# Side-chain swaps in a minibinder against an HCP-like protein

The target is an HCP-like protein from *Gigaspora margarita*, possibly a single domain of it.

Target sequence: MSSDKELCILGWKYQFGIDVEKDLEKAFDFYKQAADLGDAEGMFQIAEFYHLGIHVKKDRNKAFECFQKSASTGFEMGIS

Starting binder: DLRAEAERLFEEYRRLQEEFIRNPNAPPEERIAAMRRISARYMRIYEAYKELGDEEGIYELFDVRAEFLDEVR

This is the structural model for those sequences.
Amino acid sequence: MSSDKELCILGWKYQFGIDVEKDLEKAFDFYKQAADLGDAEGMFQIAEFYHLGIHVKKDRNKAFECFQKSASTGFEMGIS
Amino acid sequence: DLRAEAERLFEEYRRLQEEFIRNPNAPPEERIAAMRRISARYMRIYEAYKELGDEEGIYELFDVRAEFLDEVR
Repeated sequence: MSSDKELCILGWKYQFGIDVEKDLEKAFDFYKQAADLGDAEGMFQIAEFYHLGIHVKKDRNKAFECFQKSASTGFEMGIS
Repeated sequence: DLRAEAERLFEEYRRLQEEFIRNPNAPPEERIAAMRRISARYMRIYEAYKELGDEEGIYELFDVRAEFLDEVR
């Protein structure tokens, strides 16, 4: 399992309280680290936090940018 | 076809969410595996609706996601 996938797992653990106490700040930080490593899922989760205002102030423009970046990253390998 | 696949994935996504919500005391590795399946479907449904240009589908997906997050809070 790559380190970027490990980071997303930690993000899920803290976001949903899996074997740890829920901590949205840590979840966001782990997703951000994954996104910084180019992980499409990490970028997608960051976009969700901005879209829904989870832990951060709701920011529709930032969310949209992150969703597009995630889709572009996820599609680079097989998209026309 | 892509729309039919998106709708099938959406139904599975909802079912997986319900299963996750109903089993809060499942072993951690099972809960992590469930989240991997939920996340994969979520991303795939988003991509399908985006390719279809179905903005209404994307908003519905986000609403269902928000409801899920509120229920597991």

All structures and outcomes here are computed predictions, and none has been measured in the lab.

## 1. A66D

Ala66, on the binder's third helix, rests against the target's Leu52. Swapping it for aspartate is predicted to destabilize the complex greatly, so the starting design remains the parent, the best so far on which each swap is made. The variant has no reliable modelled pose, but pressing a carboxylate against leucine probably strips water from the charge without offering it a partner.

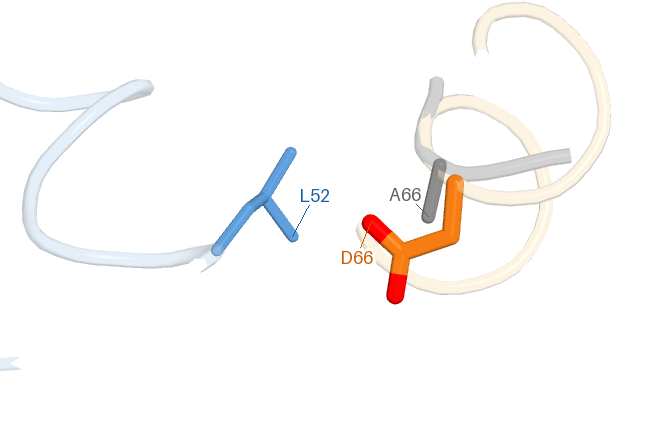
A66D beside target Leu52, with the old side chain gray, the new one orange and target residues blue. In every panel, a dashed line is a polar contact in that particular model; the text counts only contacts that most of the models share.

## 2. F20I

This design puts isoleucine in place of Phe20, a first-helix residue touching the target's Phe16 and Ile18. The result is a predicted loss. The binder cannot be placed with confidence, though a shorter, branched side chain may fail to reach the hydrophobic surface that the ring covers.

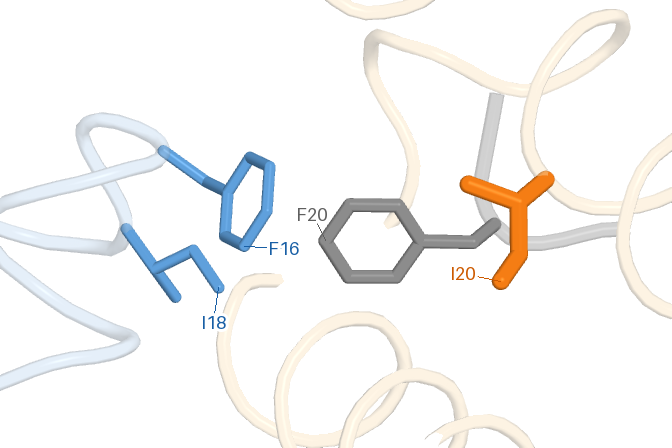
F20I with target Phe16 and Ile18.

## 3. F62I

Phe62 on the third helix lies against the target's His51 and Phe67. Isoleucine here is predicted to destabilize the complex, and the parent stays. There is no trustworthy pose to inspect, but those two target rings plausibly favor a broad aromatic partner over a smaller aliphatic one.

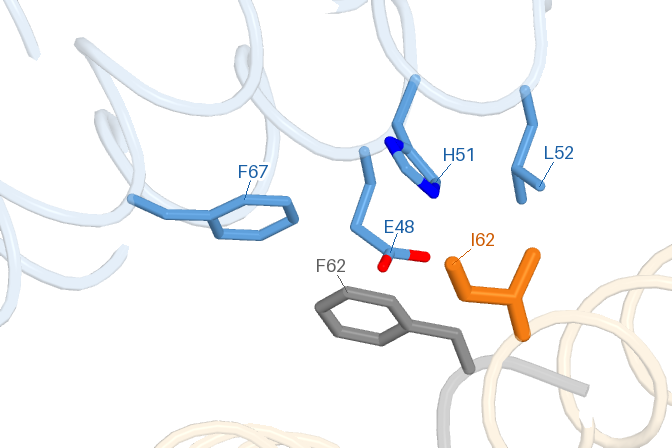
F62I among target Glu48, His51, Leu52 and Phe67.

## 4. P28M

Pro28, early in the second helix, contacts Asp19 in a target loop. Replacing it with methionine brings a large predicted loss and leaves the binding geometry uncertain. The long side chain may be hard to accommodate beside that loop.

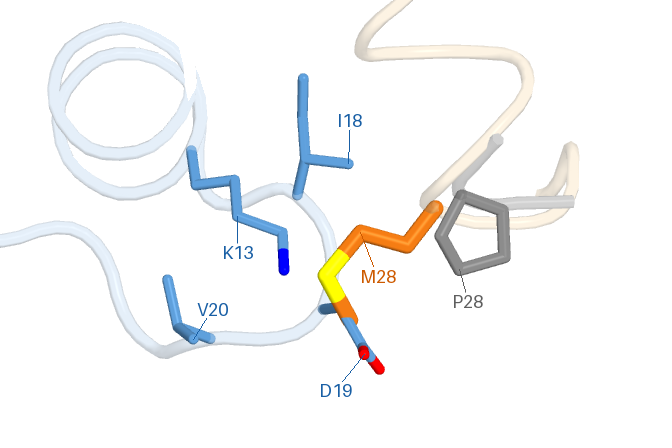
P28M laid onto the parent's pose, with target Lys13, Ile18, Asp19 and Val20.

## 5. S39D

On the second helix, Ser39 touches the target's Trp12 and hydrogen-bonds to its Glu41. The swap to aspartate is predicted to destabilize the complex. No dependable pose emerges, but the chemistry suggests a cause: a hydrogen-bond donor has become a negative charge facing another negative charge.

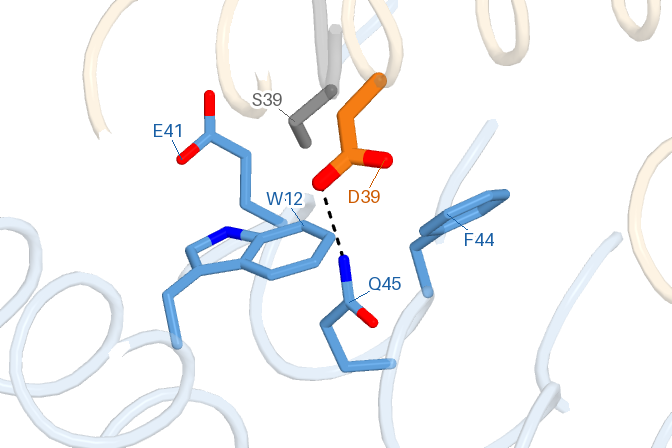
S39D near target Trp12, Glu41, Phe44 and Gln45.

## 6. R36W

Here tryptophan replaces Arg36, which lies against the target's Trp12 from the second helix. This gives a predicted loss, so the starting design is still the parent. The new contacts cannot be assigned reliably. Arginine's flexible chain may settle along Trp12 in a way that a rigid, bulky ring cannot.

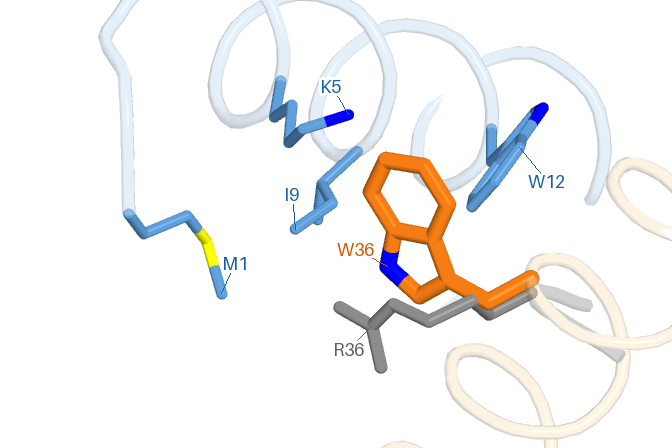
R36W with target Met1, Lys5, Ile9 and Trp12.

## 7. Y42E

Tyr42 on the second helix contacts the target's Phe44 and Glu48, and hydrogen-bonds to the latter. Glutamate in its place is predicted to stabilize the complex, and this design becomes the parent.

Glu42 still touches Phe44, but it puts a negative charge close to Glu48. Elsewhere, the backbone hydrogen bond between binder Arg73 and target Lys22 disappears. Both changes would usually count against a design, so the contacts do not explain the gain.

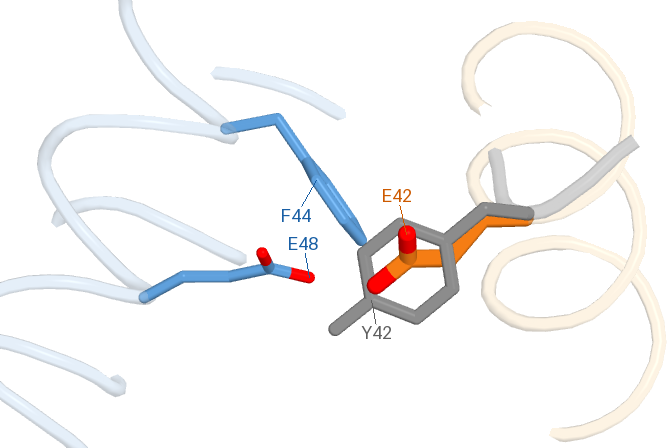
Y42E beside target Phe44 and Glu48.

## 8. P28A

Binder Pro28, still against the target's Asp19, now becomes alanine. Predicted stability is essentially unchanged, and the parent keeps proline. Ala28 only grazes the target's Ile18 and Asp19. The proline ring thus seems dispensable, which points to bulk as methionine's problem, although the two swaps have different parents.

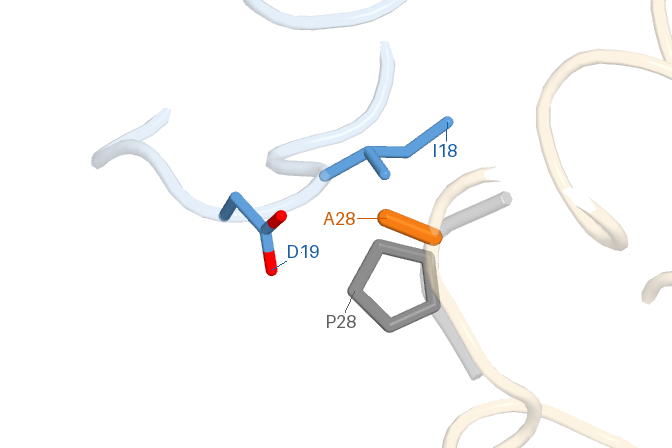
P28A next to target Ile18 and Asp19.

## 9. M35I

Met35 on the second helix sits against the target's Trp12 and Phe16. Swapping it for isoleucine yields a predicted gain, and the swap is carried forward alongside Y42E.

Ile35 touches the same aromatic residues. Meanwhile, binder Phe62 picks up a contact with target Glu48, and binder Ser39 loses its contact with Trp12. Isoleucine has fewer rotatable bonds than methionine, so it may fill this hydrophobic spot while giving up less freedom on binding.

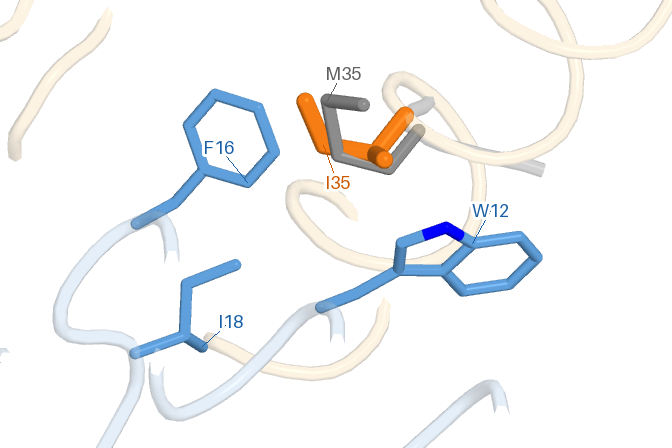
M35I with target Trp12, Phe16 and Ile18.

## 10. E42Y

Binder Glu42 touches the target's Phe44 and sits near the like charge of Glu48. Restoring tyrosine, now with Ile35 present, is predicted to destabilize the complex, so glutamate stays.

Tyr42 contacts Phe44 without recovering its hydrogen bond to Glu48, and binder Phe62 loses its Glu48 contact. Position 42 may therefore matter partly through how the neighboring helix sits on the target.

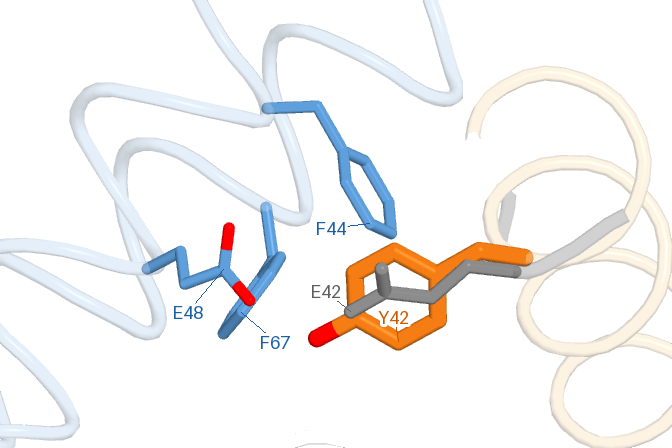
E42Y with target Phe44, Glu48 and Phe67.

## 11. S39N

In the current parent, Ser39 hydrogen-bonds to the target's Glu41. Asparagine here is predicted to stabilize the complex, and it joins Glu42 and Ile35 in the new parent.

Asn39 bonds to the same glutamate, perhaps with better reach or geometry. Aspartate, a predicted loss in the starting design, is nearly the same size but is charged and has no side-chain donor. Together, the results suggest that Glu41 favors a neutral hydrogen-bond donor.

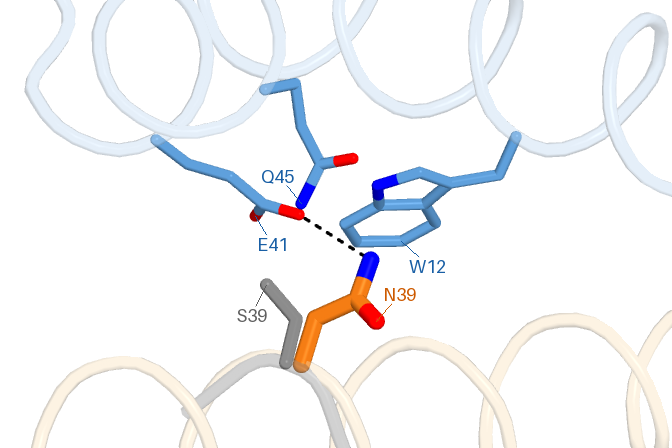
S39N near target Trp12, Glu41 and Gln45.

## 12. R73Q

Arg73, the binder's last residue, only brushes the target's Lys22. Changing it to glutamine makes no appreciable predicted difference, and the swap is not kept. Gln73 lightly touches the target's Gln15, Lys22 and Leu24, as might be expected of a loose terminus that contributes little either way.

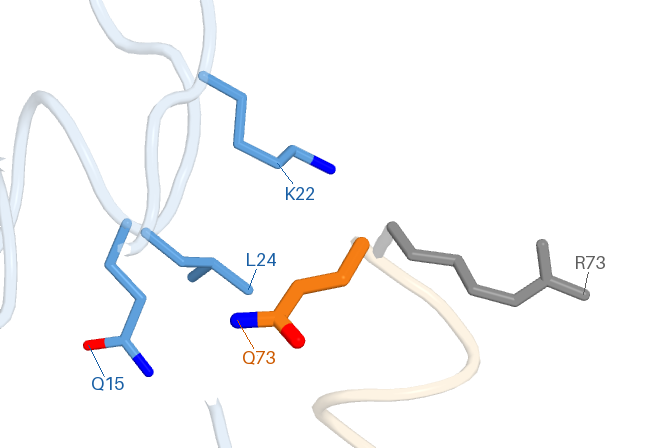
R73Q with target Gln15, Lys22 and Leu24.

## 13. Y46F

This swap removes the hydroxyl from Tyr46, a second-helix residue nestled against the target's Phe44 and Phe67. The complex is predicted to be about as stable as before, so tyrosine remains. Phe46 keeps the same partners, suggesting that the ring does the work.

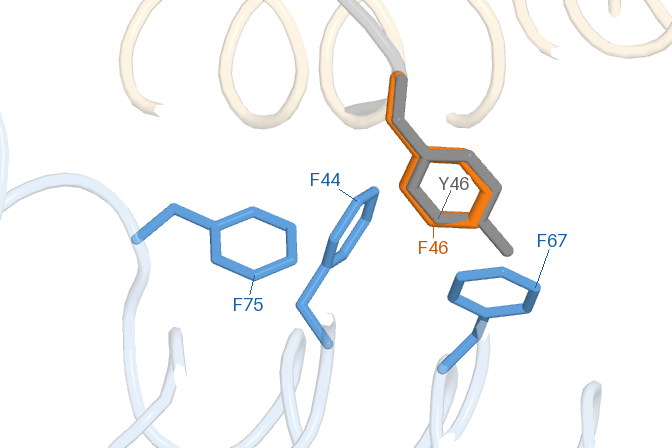
Y46F among target Phe44, Phe67 and Phe75.

## 14. E47Q

Glu47 on the second helix makes only glancing contact with the target's Ala71. Its uncharged counterpart, glutamine, gives neither a predicted gain nor a loss, and the parent stands. Gln47 does settle against the target's Phe75, but this peripheral contact apparently adds little.

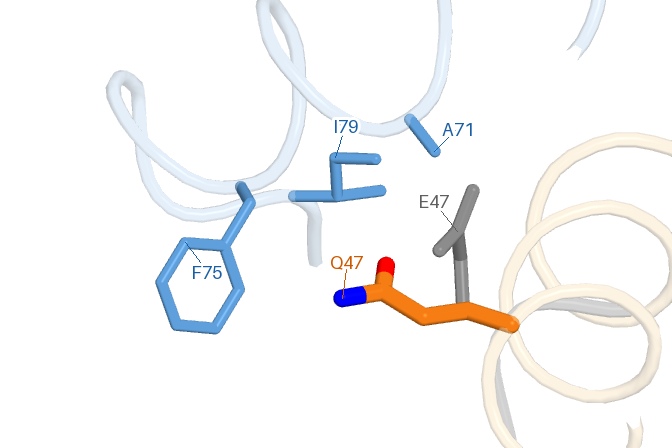
E47Q near target Ala71, Phe75 and Ile79.

## 15. E42Y

Tyrosine again replaces binder Glu42, which still lies against the target's Phe44 and near Glu48, this time with Asn39 in the parent. The outcome is a predicted loss, and glutamate is retained.

Tyr42 now touches both Phe44 and Glu48 and regains the hydrogen bond, while binder Phe62 loses a contact with Phe44. Tyrosine therefore falls behind with or without that bond. Both reversions cost Phe62 some packing, a possible cause that these designs do not establish.

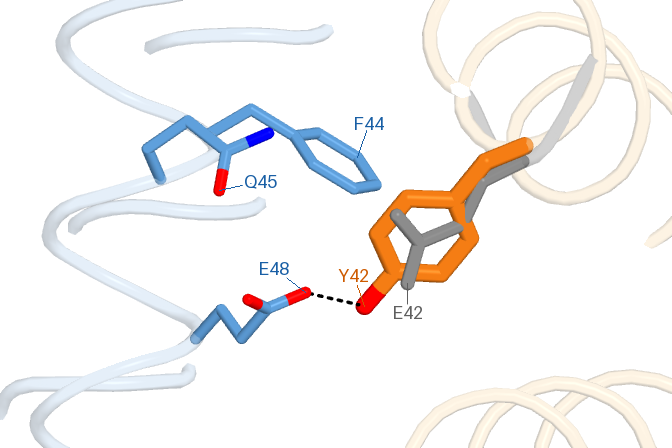
E42Y with target Phe44, Gln45 and Glu48.

## 16. M43L

Met43 on the second helix stretches across the target's Ala40, Glu41 and Phe44. Leucine is predicted to destabilize the complex, so methionine stays. Leu43 holds on to Phe44 alone, probably because its shorter, branched chain cannot span the same surface.

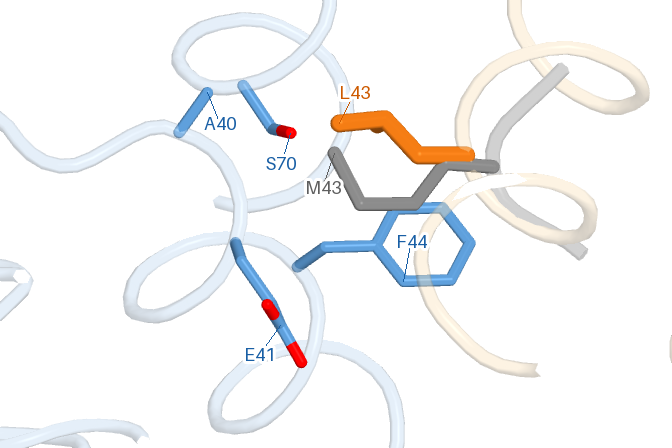
M43L with target Ala40, Glu41, Phe44 and Ser70.

## 17. I35A

Binder Ile35, against the target's Trp12 and Phe16, becomes alanine. The predicted loss is large, and the parent is kept.

Ala35 still touches both rings. Elsewhere, binder Phe20 gains contact with target Ile18, binder Leu69 meets target Gln15, and binder Arg65 hydrogen-bonds to target Gln45, while binder Phe62 loses target Phe44. A lone methyl group probably leaves the space beside Trp12 and Phe16 underfilled, and the added contacts do not appear to compensate.

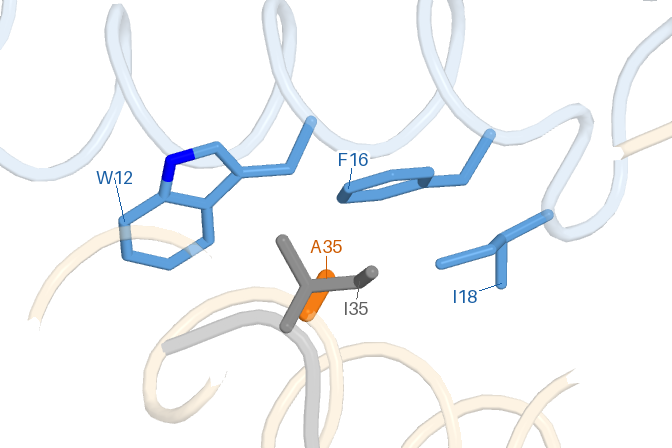
I35A with target Trp12, Phe16 and Ile18.

## The final design and what the target favors

The best design is M35I+S39N+Y42E, a large predicted gain over the start.

Final binder: DLRAEAERLFEEYRRLQEEFIRNPNAPPEERIAAIRRINAREMRIYEAYKELGDEEGIYELFDVRAEFLDEVR

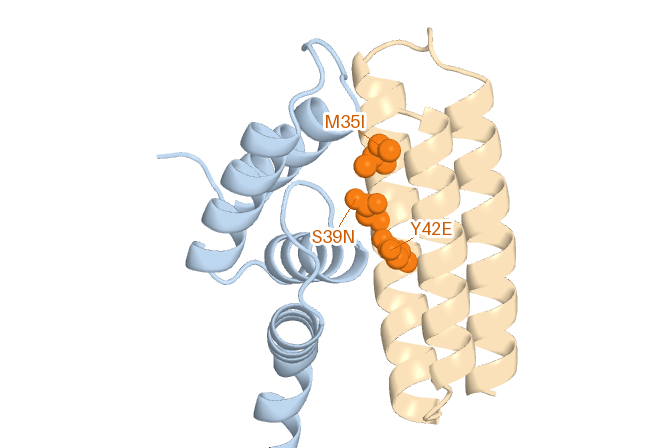
The whole final complex, with the target pale blue, the binder pale orange and the side chains changed by M35I+S39N+Y42E as orange spheres.

The predictions favor well-fitted hydrophobic cover over two target patches. Around the target's Trp12, Phe16 and Ile18, binder position 35 does best with isoleucine, ahead of methionine and far ahead of alanine. Binder Phe20 and Arg36 are preferred to the replacements tried. Binder Ile32, Phe68, Leu69 and Val72 also line this patch, though no swap tests them.

Around the target's Phe44, His51, Leu52 and Phe67, the predictions favor a binder with methionine's reach at 43, an aromatic ring at 62 and a small nonpolar residue at 66. Tyrosine and phenylalanine serve about equally at 46.

Among the binder's polar positions, a neutral donor at 39, preferably asparagine, suits the target's Glu41. Binder Arg65 forms a modelled salt bridge to target Glu48 but is never varied. Glutamate consistently beats tyrosine at 42 despite the nearby like charge, for reasons that remain unclear.

Binder positions 47 and 73 tolerate glutamine, and 28 tolerates alanine. The predictions argue against aspartate at 39 or 66, a long side chain at 28, tryptophan at 36, and swaps that shorten the hydrophobic reach of 20, 43 or 62 or hollow out position 35.